# Reshaping a nanobody against a MarR family regulator

The target was a MarR family transcriptional regulator from Prosthecochloris.

Target sequence: MTRYTIEKHVIYRFEEALDTGVVFHAHRKKAMMISVFTCMVLSLLDDTPLSPGEISYRTGIESSEVENIIEILVREHYVQACCRSDNHEN

Starting nanobody, numbered sequentially along the chain: EVQLVESGGGLVQAGGSLRLSCAASGSIFRINAMGWYRQAPGKQRVVVASIASRGTTDYSNSVKGRFTISRDNAKNTVYLQMNSLKPEDTAVYYCWLWDEDRRLYWGQGTQVTVSS

This is the structural model for those sequences.
């Protein structure tokens, strides 16, 4: 299984004025509005690399929704794959 | 620290309604999100709904159109109005709070049982 991590120079926070989260890449100068669910996903990835299944288990977000969240975050360069889940530790 | 106390669970017939409440107390940051998740016997927990500080909501697909989340910021209390209940909604419902320091808290839960 593939594990994911937040890319360098990416920060996220909840923006009170927007009543939603925002993720942005300081070097690309790009930002995206994100749901509370996406904020919870990012908070786990901030701590350690995790696969979509591990994220789903810890958050209770349905696996298909987590995979969708990760796909978007990877496509927009906020999250990247970092390691495979096999006999190796990363 | 934050404590969460759920109430309002019980036994209801299919098609019926229940309203859950969850009061948060302790050191609560003004900017937060609150919500509910549920866990049926032998299954992993699943997220049900969330509501942010100014009222923006989100719902899992399985409850959209049937459940409504709301909050009273003066009381730090979140509510879940559950309508058109089905036996598959039977679970322990847990309140959660996600705060500005990115900490996630949850309570001890309240049982909801929907009979056919």
């Amino acid at each position: 299984m593939t594990r994911y991590t937040i890319e360098k120079h990416v920060i996220y926070r909840f923006e009170e004025a927007l009543d939603t989260g925002v993720v942005f890449h300081a070097h690309r100068k790009k930002a995206m509005m994100i749901s509370v669910f996406t904020c919870m996903v990012l908070s786990l990835l901030d701590d350690t690399p995790l696969s979509p299944g591990e994220i789903s288990y810890r958050t209770g977000i349905e696996s298909s929704e987590v995979e969708n969240i990760i796909e978007i975050l990877v496509r927009e360069h906020y999250v990247q794959a970092c390691c495979r889940s096999d006999n190796h530790e990363n | 620290e934050v404590q969460l106390v759920e109430s309002g669970g019980g036994l209801v017939q299919a098609g019926g309604s229940l309203r859950l409440s969850c009061a948060a107390s302790g050191s609560i940051f003004r900017i937060n999100a609150m919500g509910w998740y549920r866990q049926a016997p032998g299954k992993q927990r699943v997220v049900v709904a969330s509501i942010a500080s100014r009222g923006t909501t989100d719902y899992s697909n399985s409850v959209k159109g049937r459940f409504t989340i709301s909050r009273d910021n003066a009381k730090n209390t979140v509510y879940l109005q559950m309508n058109s209940l089905k036996p598959e909604d039977t679970a322990v419902y847990y309140c959660w709070l996600w705060d500005e320091d990115r900490r996630l808290y949850w309570g001890q839960g309240t049982q909801v049982t929907v009979s056919s």

All structures and binding effects here were computed, and only experiments could confirm them.

## The three binding loops

The first design combined I31Y in CDR1 with S53R in CDR2, and predicted affinity stayed about the same. Ile31 had rested against target Phe14 and Glu16, whereas tyrosine found no consistent partner. Arg53 kept a backbone hydrogen bond to target Asp19 and added a salt bridge to Glu16. Gain and loss may have cancelled, and the starting nanobody remained the baseline.

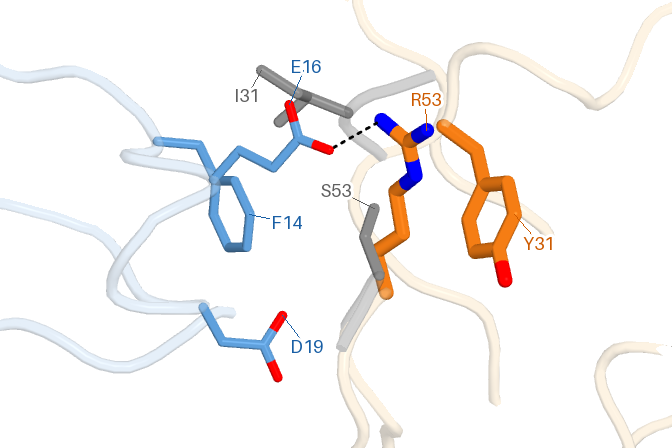
I31Y and S53R near target Phe14, Glu16 and Asp19, with old side chains gray, new ones orange and target residues blue. These views use one predicted model apiece and draw its polar contacts as dashes; the text follows the consensus of the predictions, so the two can differ.

In CDR3, the pair W98N and R102L was predicted to be harmless but no improvement, and was not kept. Asn98 touched target Val36 and Met40 instead of Cys39. Leu102 gave up arginine's hydrogen bonds to target Tyr12 and salt bridge to Asp46, but lay against Tyr12, Cys39 and Ser43, so packing may have offset the lost polar contacts.

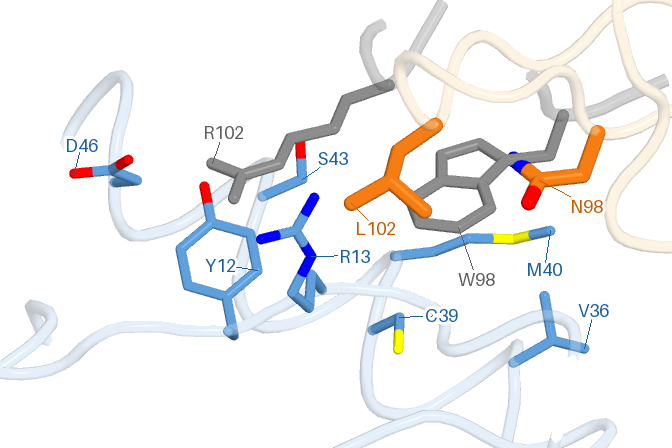
W98N and R102L near target Tyr12, Val36, Cys39, Met40, Ser43 and Asp46.

A design with R30Y in CDR1 and A52G and R54E in CDR2 underperformed in silico and could not be placed reliably. Both arginines had contacted target Glu16, while Ala52 and Arg54 had touched target Asp19. Removing positive charges and adding a negative one probably suited this acidic patch poorly.

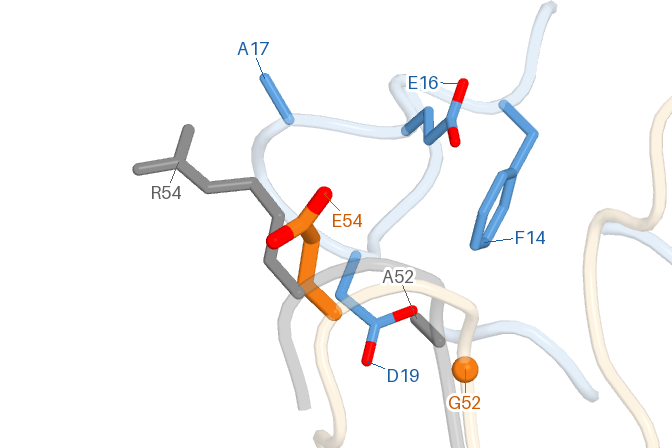
A52G and R54E near target Phe14, Glu16, Ala17 and Asp19.

With A52P and S53T in CDR2, predicted affinity increased, making this design the baseline. The nanobody shifted: Pro52 met target Val36 instead of Phe14 and Asp19, and position 53 lost its backbone bond to Asp19. Binder Arg54 gained a salt bridge to Asp19, while Arg30 lost its own to target Glu16. Proline may have stiffened the loop favorably, although neither replacement was tested alone.

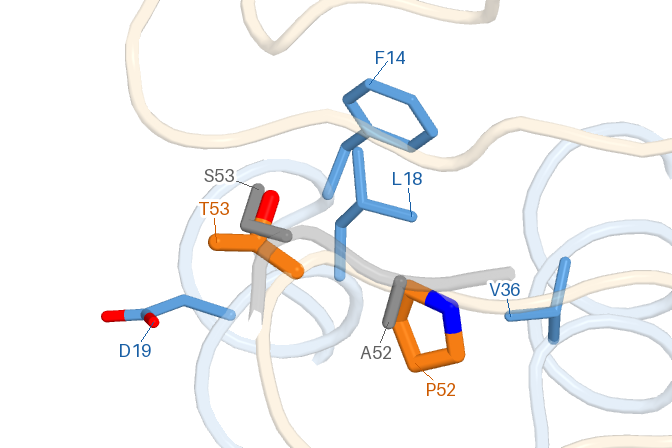
A52P and S53T near target Phe14, Leu18, Asp19 and Val36.

## CDR3 and the flanks of CDR2

The CDR3 replacement E100R was predicted to be very harmful. Glu100 had only grazed target Phe14, Glu15 and Leu18, and the variant had no dependable binding geometry. Such light contacts did not explain so large a loss.

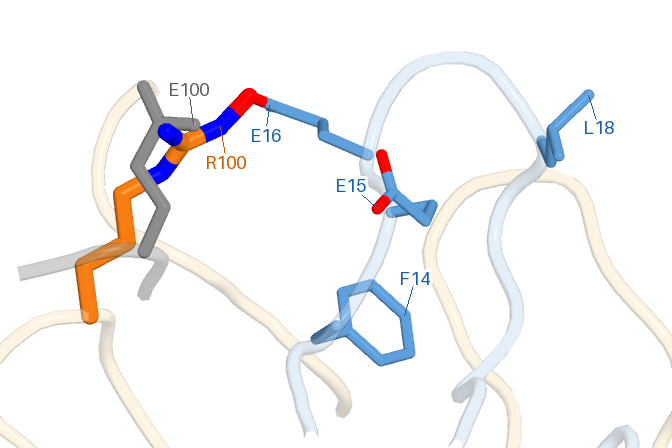
E100R near target Phe14, Glu15, Glu16 and Leu18.

Combining D58S in CDR2 with D101R and R102Y in CDR3 sharply decreased predicted affinity and left the complex uncertain. Asp58 had hydrogen-bonded to target Ser35 and the backbone of Val36 and Phe37. Binder Asp101 had lacked a stable partner, while Arg102 had touched target Phe14 and paired with Asp46. Polar contacts were thus at stake in both loops.

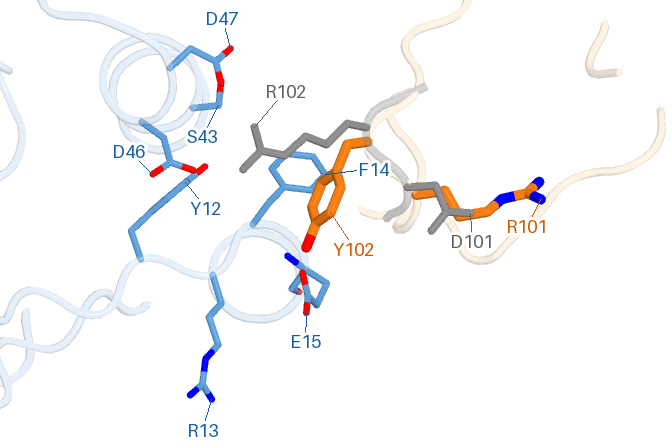
D101R and R102Y overlaid on the baseline pose, near target Tyr12, Phe14 and Asp46.

The CDR2 design with S50Y and Y59R was expected to be a much weaker binder. Ser50 had sat against target Val36, and Tyr59 had just brushed target Phe37 and Glu65. No trustworthy arrangement emerged, perhaps because an aromatic ring was too bulky for the serine's space.

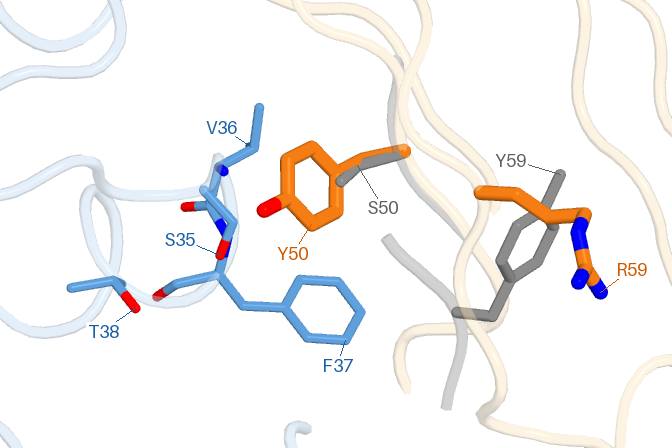
S50Y and Y59R overlaid on the baseline pose, near target Ser35, Val36, Phe37 and Thr38.

On its own, D58S underperformed badly in silico, with no clear binding position. The shorter, neutral serine probably could not reproduce aspartate's hydrogen bonds to the target segment from Ser35 to Phe37, on which this baseline seemed to rely.

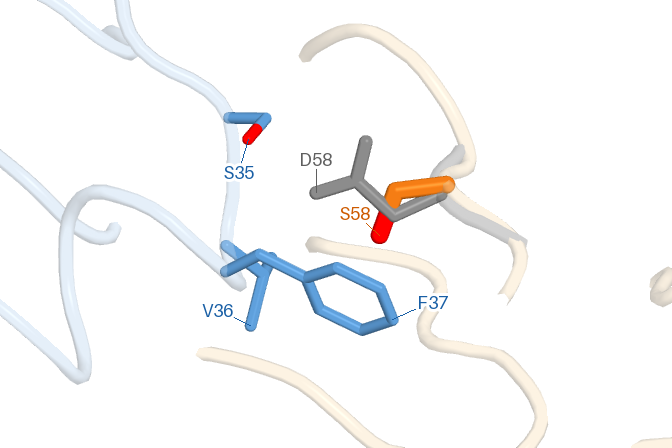
D58S overlaid on the baseline pose, near target Ser35, Val36 and Phe37.

With S50H in CDR2 and W96R and D99W in CDR3, predicted affinity decreased steeply. Ser50 had contacted target Val36, Trp96 had leaned on target Met40, and Asp99 had skimmed target Phe14 and Leu18. The new contacts could not be established, but a charged arginine was plausibly a poor match for the nonpolar methionine.

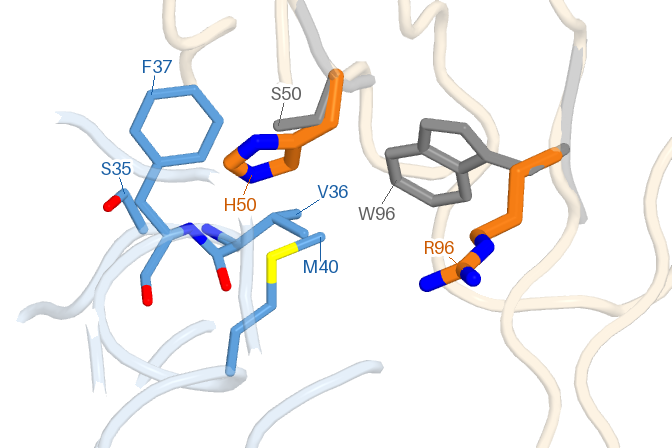
S50H and W96R overlaid on the baseline pose, near target Val36, Phe37 and Met40.

The next design joined F29S in CDR1 to E100S and R102Y in CDR3, and it far outperformed the baseline in silico. Neither serine held a lasting contact. Tyr102 lost the salt bridge to target Asp46, but settled against Tyr12 and Ser43 and hydrogen-bonded to the backbone of Phe14.

The nanobody also moved, restoring Arg30's salt bridge to target Glu16, losing Arg54's to target Asp19, and bringing its Asn32 and Tyr37 against target Phe14 and Thr59, respectively. Tyrosine's ability to both pack and hydrogen-bond may have helped, but the gain belonged to the three replacements jointly, and all were carried forward.

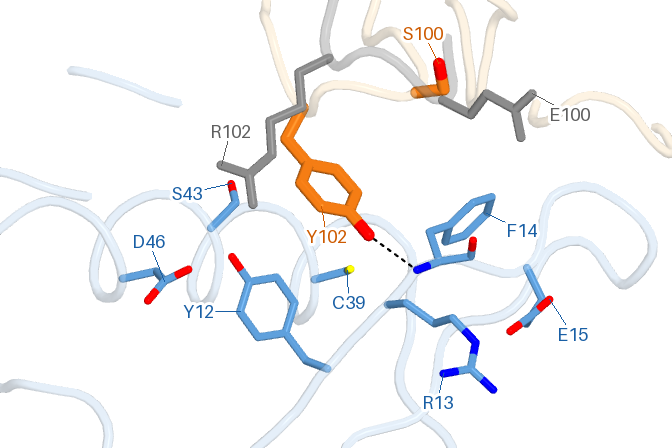
E100S and R102Y near target Tyr12, Phe14, Ser43 and Asp46.

## Around target Phe14 and Asp19

Together, A33N in CDR1 and Y102F and L104I in CDR3 were predicted to be strongly harmful, and gave no reliable complex. Ala33 had lightly touched target Val36, as Leu104 had target Met40, Arg58 and Thr59. Losing the hydroxyl of Tyr102 may have cost the bond to target Phe14, though the other replacements could also have been responsible.

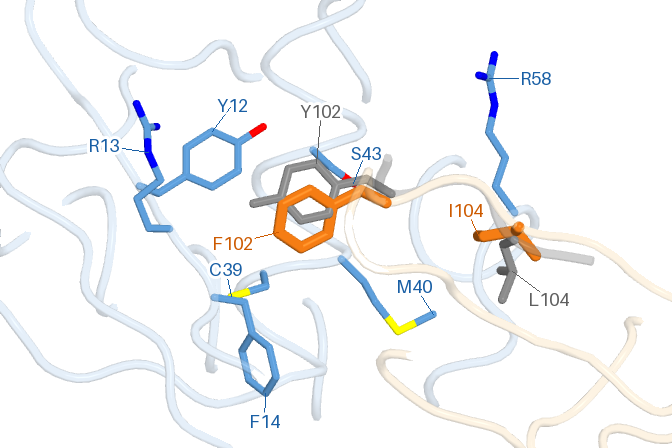
Y102F and L104I near target Tyr12, Phe14, Met40, Ser43 and Arg58.

R54K and G55D in the CDR2 turn greatly decreased predicted affinity. Both original residues had bonded to target Asp19 through their backbones, and neither new one kept a steady contact. Binder Thr53 also lost its backbone bond to Asp19. An aspartate in place of flexible glycine may have distorted the turn or repelled the target's carboxylate.

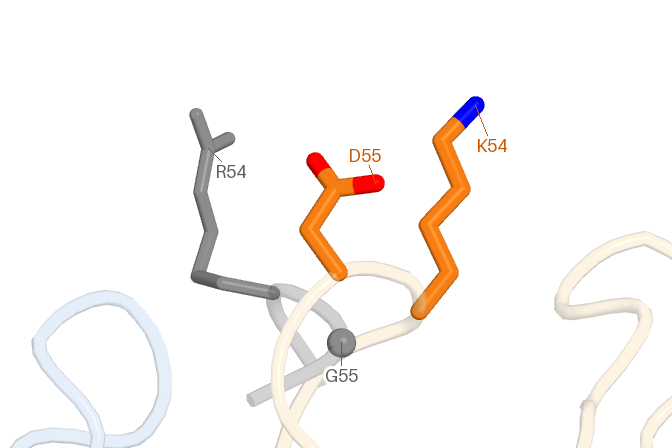
R54K and G55D, with the baseline nanobody overlaid on the new pose.

A design carrying N32T in CDR1 and L104Y in CDR3 was expected to bind far more weakly. Asn32 had lain against target Phe14, while Leu104 had scarcely reached target Met40, Arg58 and Thr59. Branching or added bulk may have disturbed the fit, but the modelled complex was too uncertain to tell.

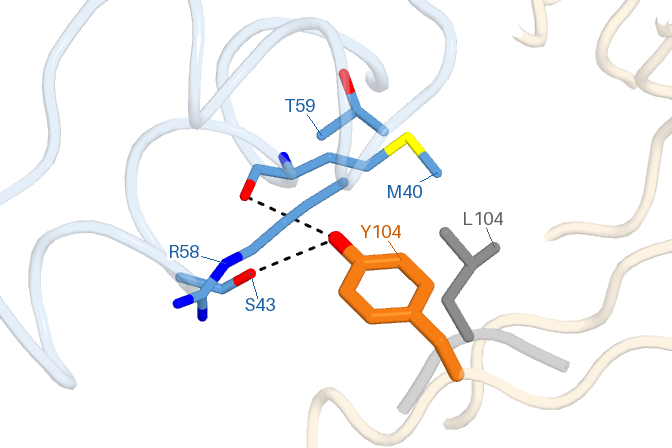
L104Y near target Met40, Ser43, Arg58 and Thr59.

## The target's Phe37 helix and Glu16 loop

D58S was then tried on the current baseline, where it was predicted to be helpful and was kept. Both aspartate and serine merely grazed target Phe37, so the contacts did not explain the gain. However, Asp58 no longer made its earlier hydrogen bonds in this pose, which probably explained why it had become replaceable.

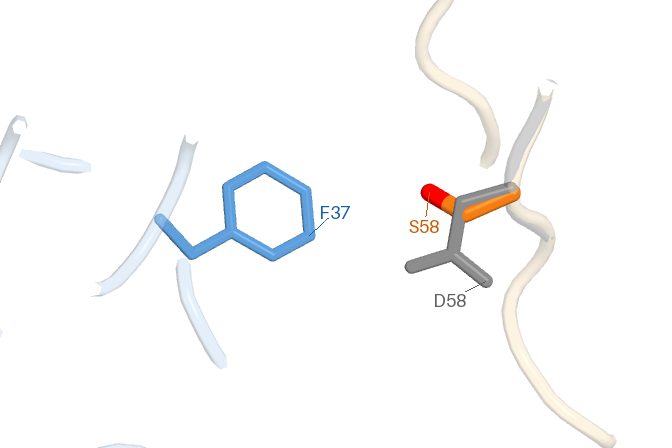
D58S beside target Phe37.

With N32Y in CDR1 and W98Y in CDR3, the design underperformed in silico. Tyr32 still touched target Phe14. Tyr98 gained hydrogen bonds to target Ser43 and the Cys39 backbone but lost tryptophan's contact with Phe14, and binder Pro52 parted from target Val36. The added bonds apparently did not repay the lost packing.

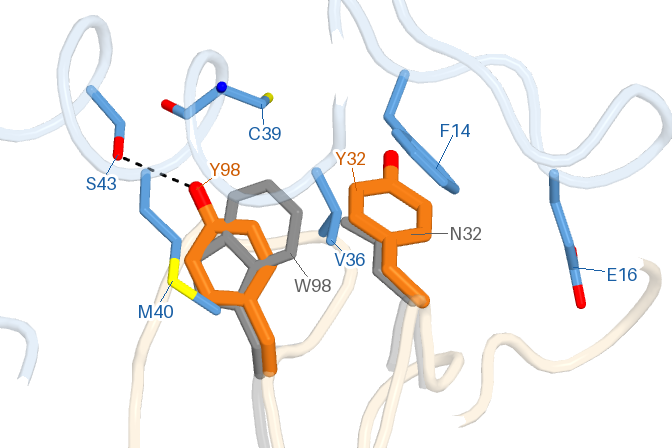
N32Y and W98Y near target Phe14, Val36, Cys39, Met40 and Ser43.

R30Y alone, in CDR1, caused a large decrease in predicted affinity and left no convincing pose. Neutral tyrosine could not replace the salt bridge to target Glu16, which suggested that this baseline depended on it.

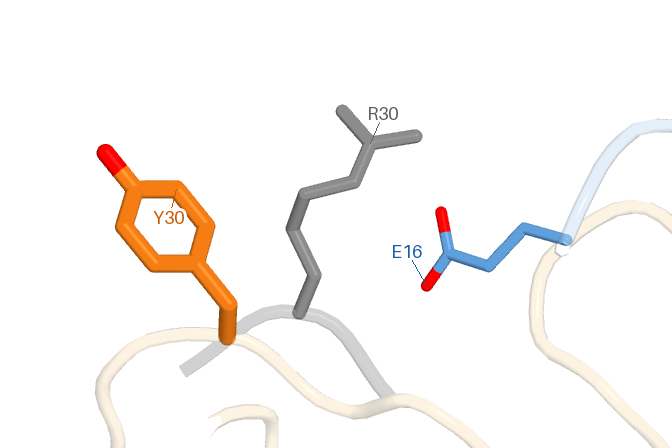
R30Y beside target Glu16.

## The whole interface

The best design carried F29S, A52P, S53T, D58S, E100S and R102Y. Its interface was modelled with confidence, and it was expected to be a far stronger binder than the starting nanobody.

Final sequence: EVQLVESGGGLVQAGGSLRLSCAASGSISRINAMGWYRQAPGKQRVVVASIPTRGTTSYSNSVKGRFTISRDNAKNTVYLQMNSLKPEDTAVYYCWLWDSDYRLYWGQGTQVTVSS

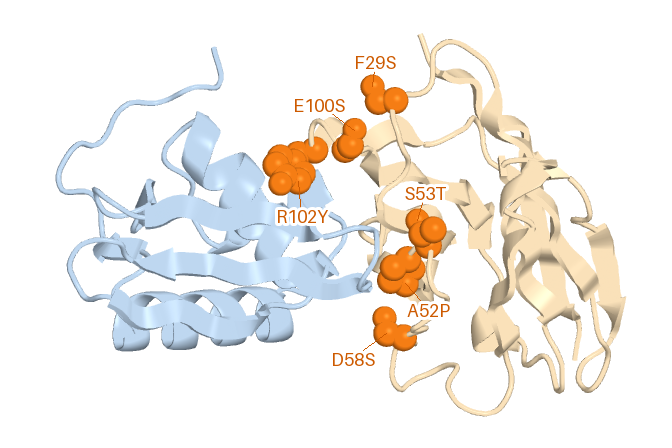
The final complex, with the target pale blue, the binder pale orange and the side chains that differ from the start as orange spheres.

Against the target's acidic patch, the predictions favored a positive Arg30 facing Glu16, and a CDR2 turn from Pro52 to Thr56 that offered backbone hydrogen bonds to target Asp19. They favored large aromatics in CDR3: Trp96 and Trp98 together covered target Phe14, Val36, Phe37, Cys39 and Met40, while Tyr102 met target Tyr12 and the Phe14 backbone. Framework Tyr37, Gln44, Arg45 and Val47 held the target from Ser56 to Gly60, but were never varied.

The predictions disfavored removing Arg30 or placing arginine at binder position 100. Designs with acidic residues at 54 or 55, or bulky rings at 50, also fared poorly, although those replacements always came with others. Position 58 depended on the pose: aspartate was preferred while it hydrogen-bonded to the target and serine once it did not, so a rejected replacement can deserve another try after the binder shifts.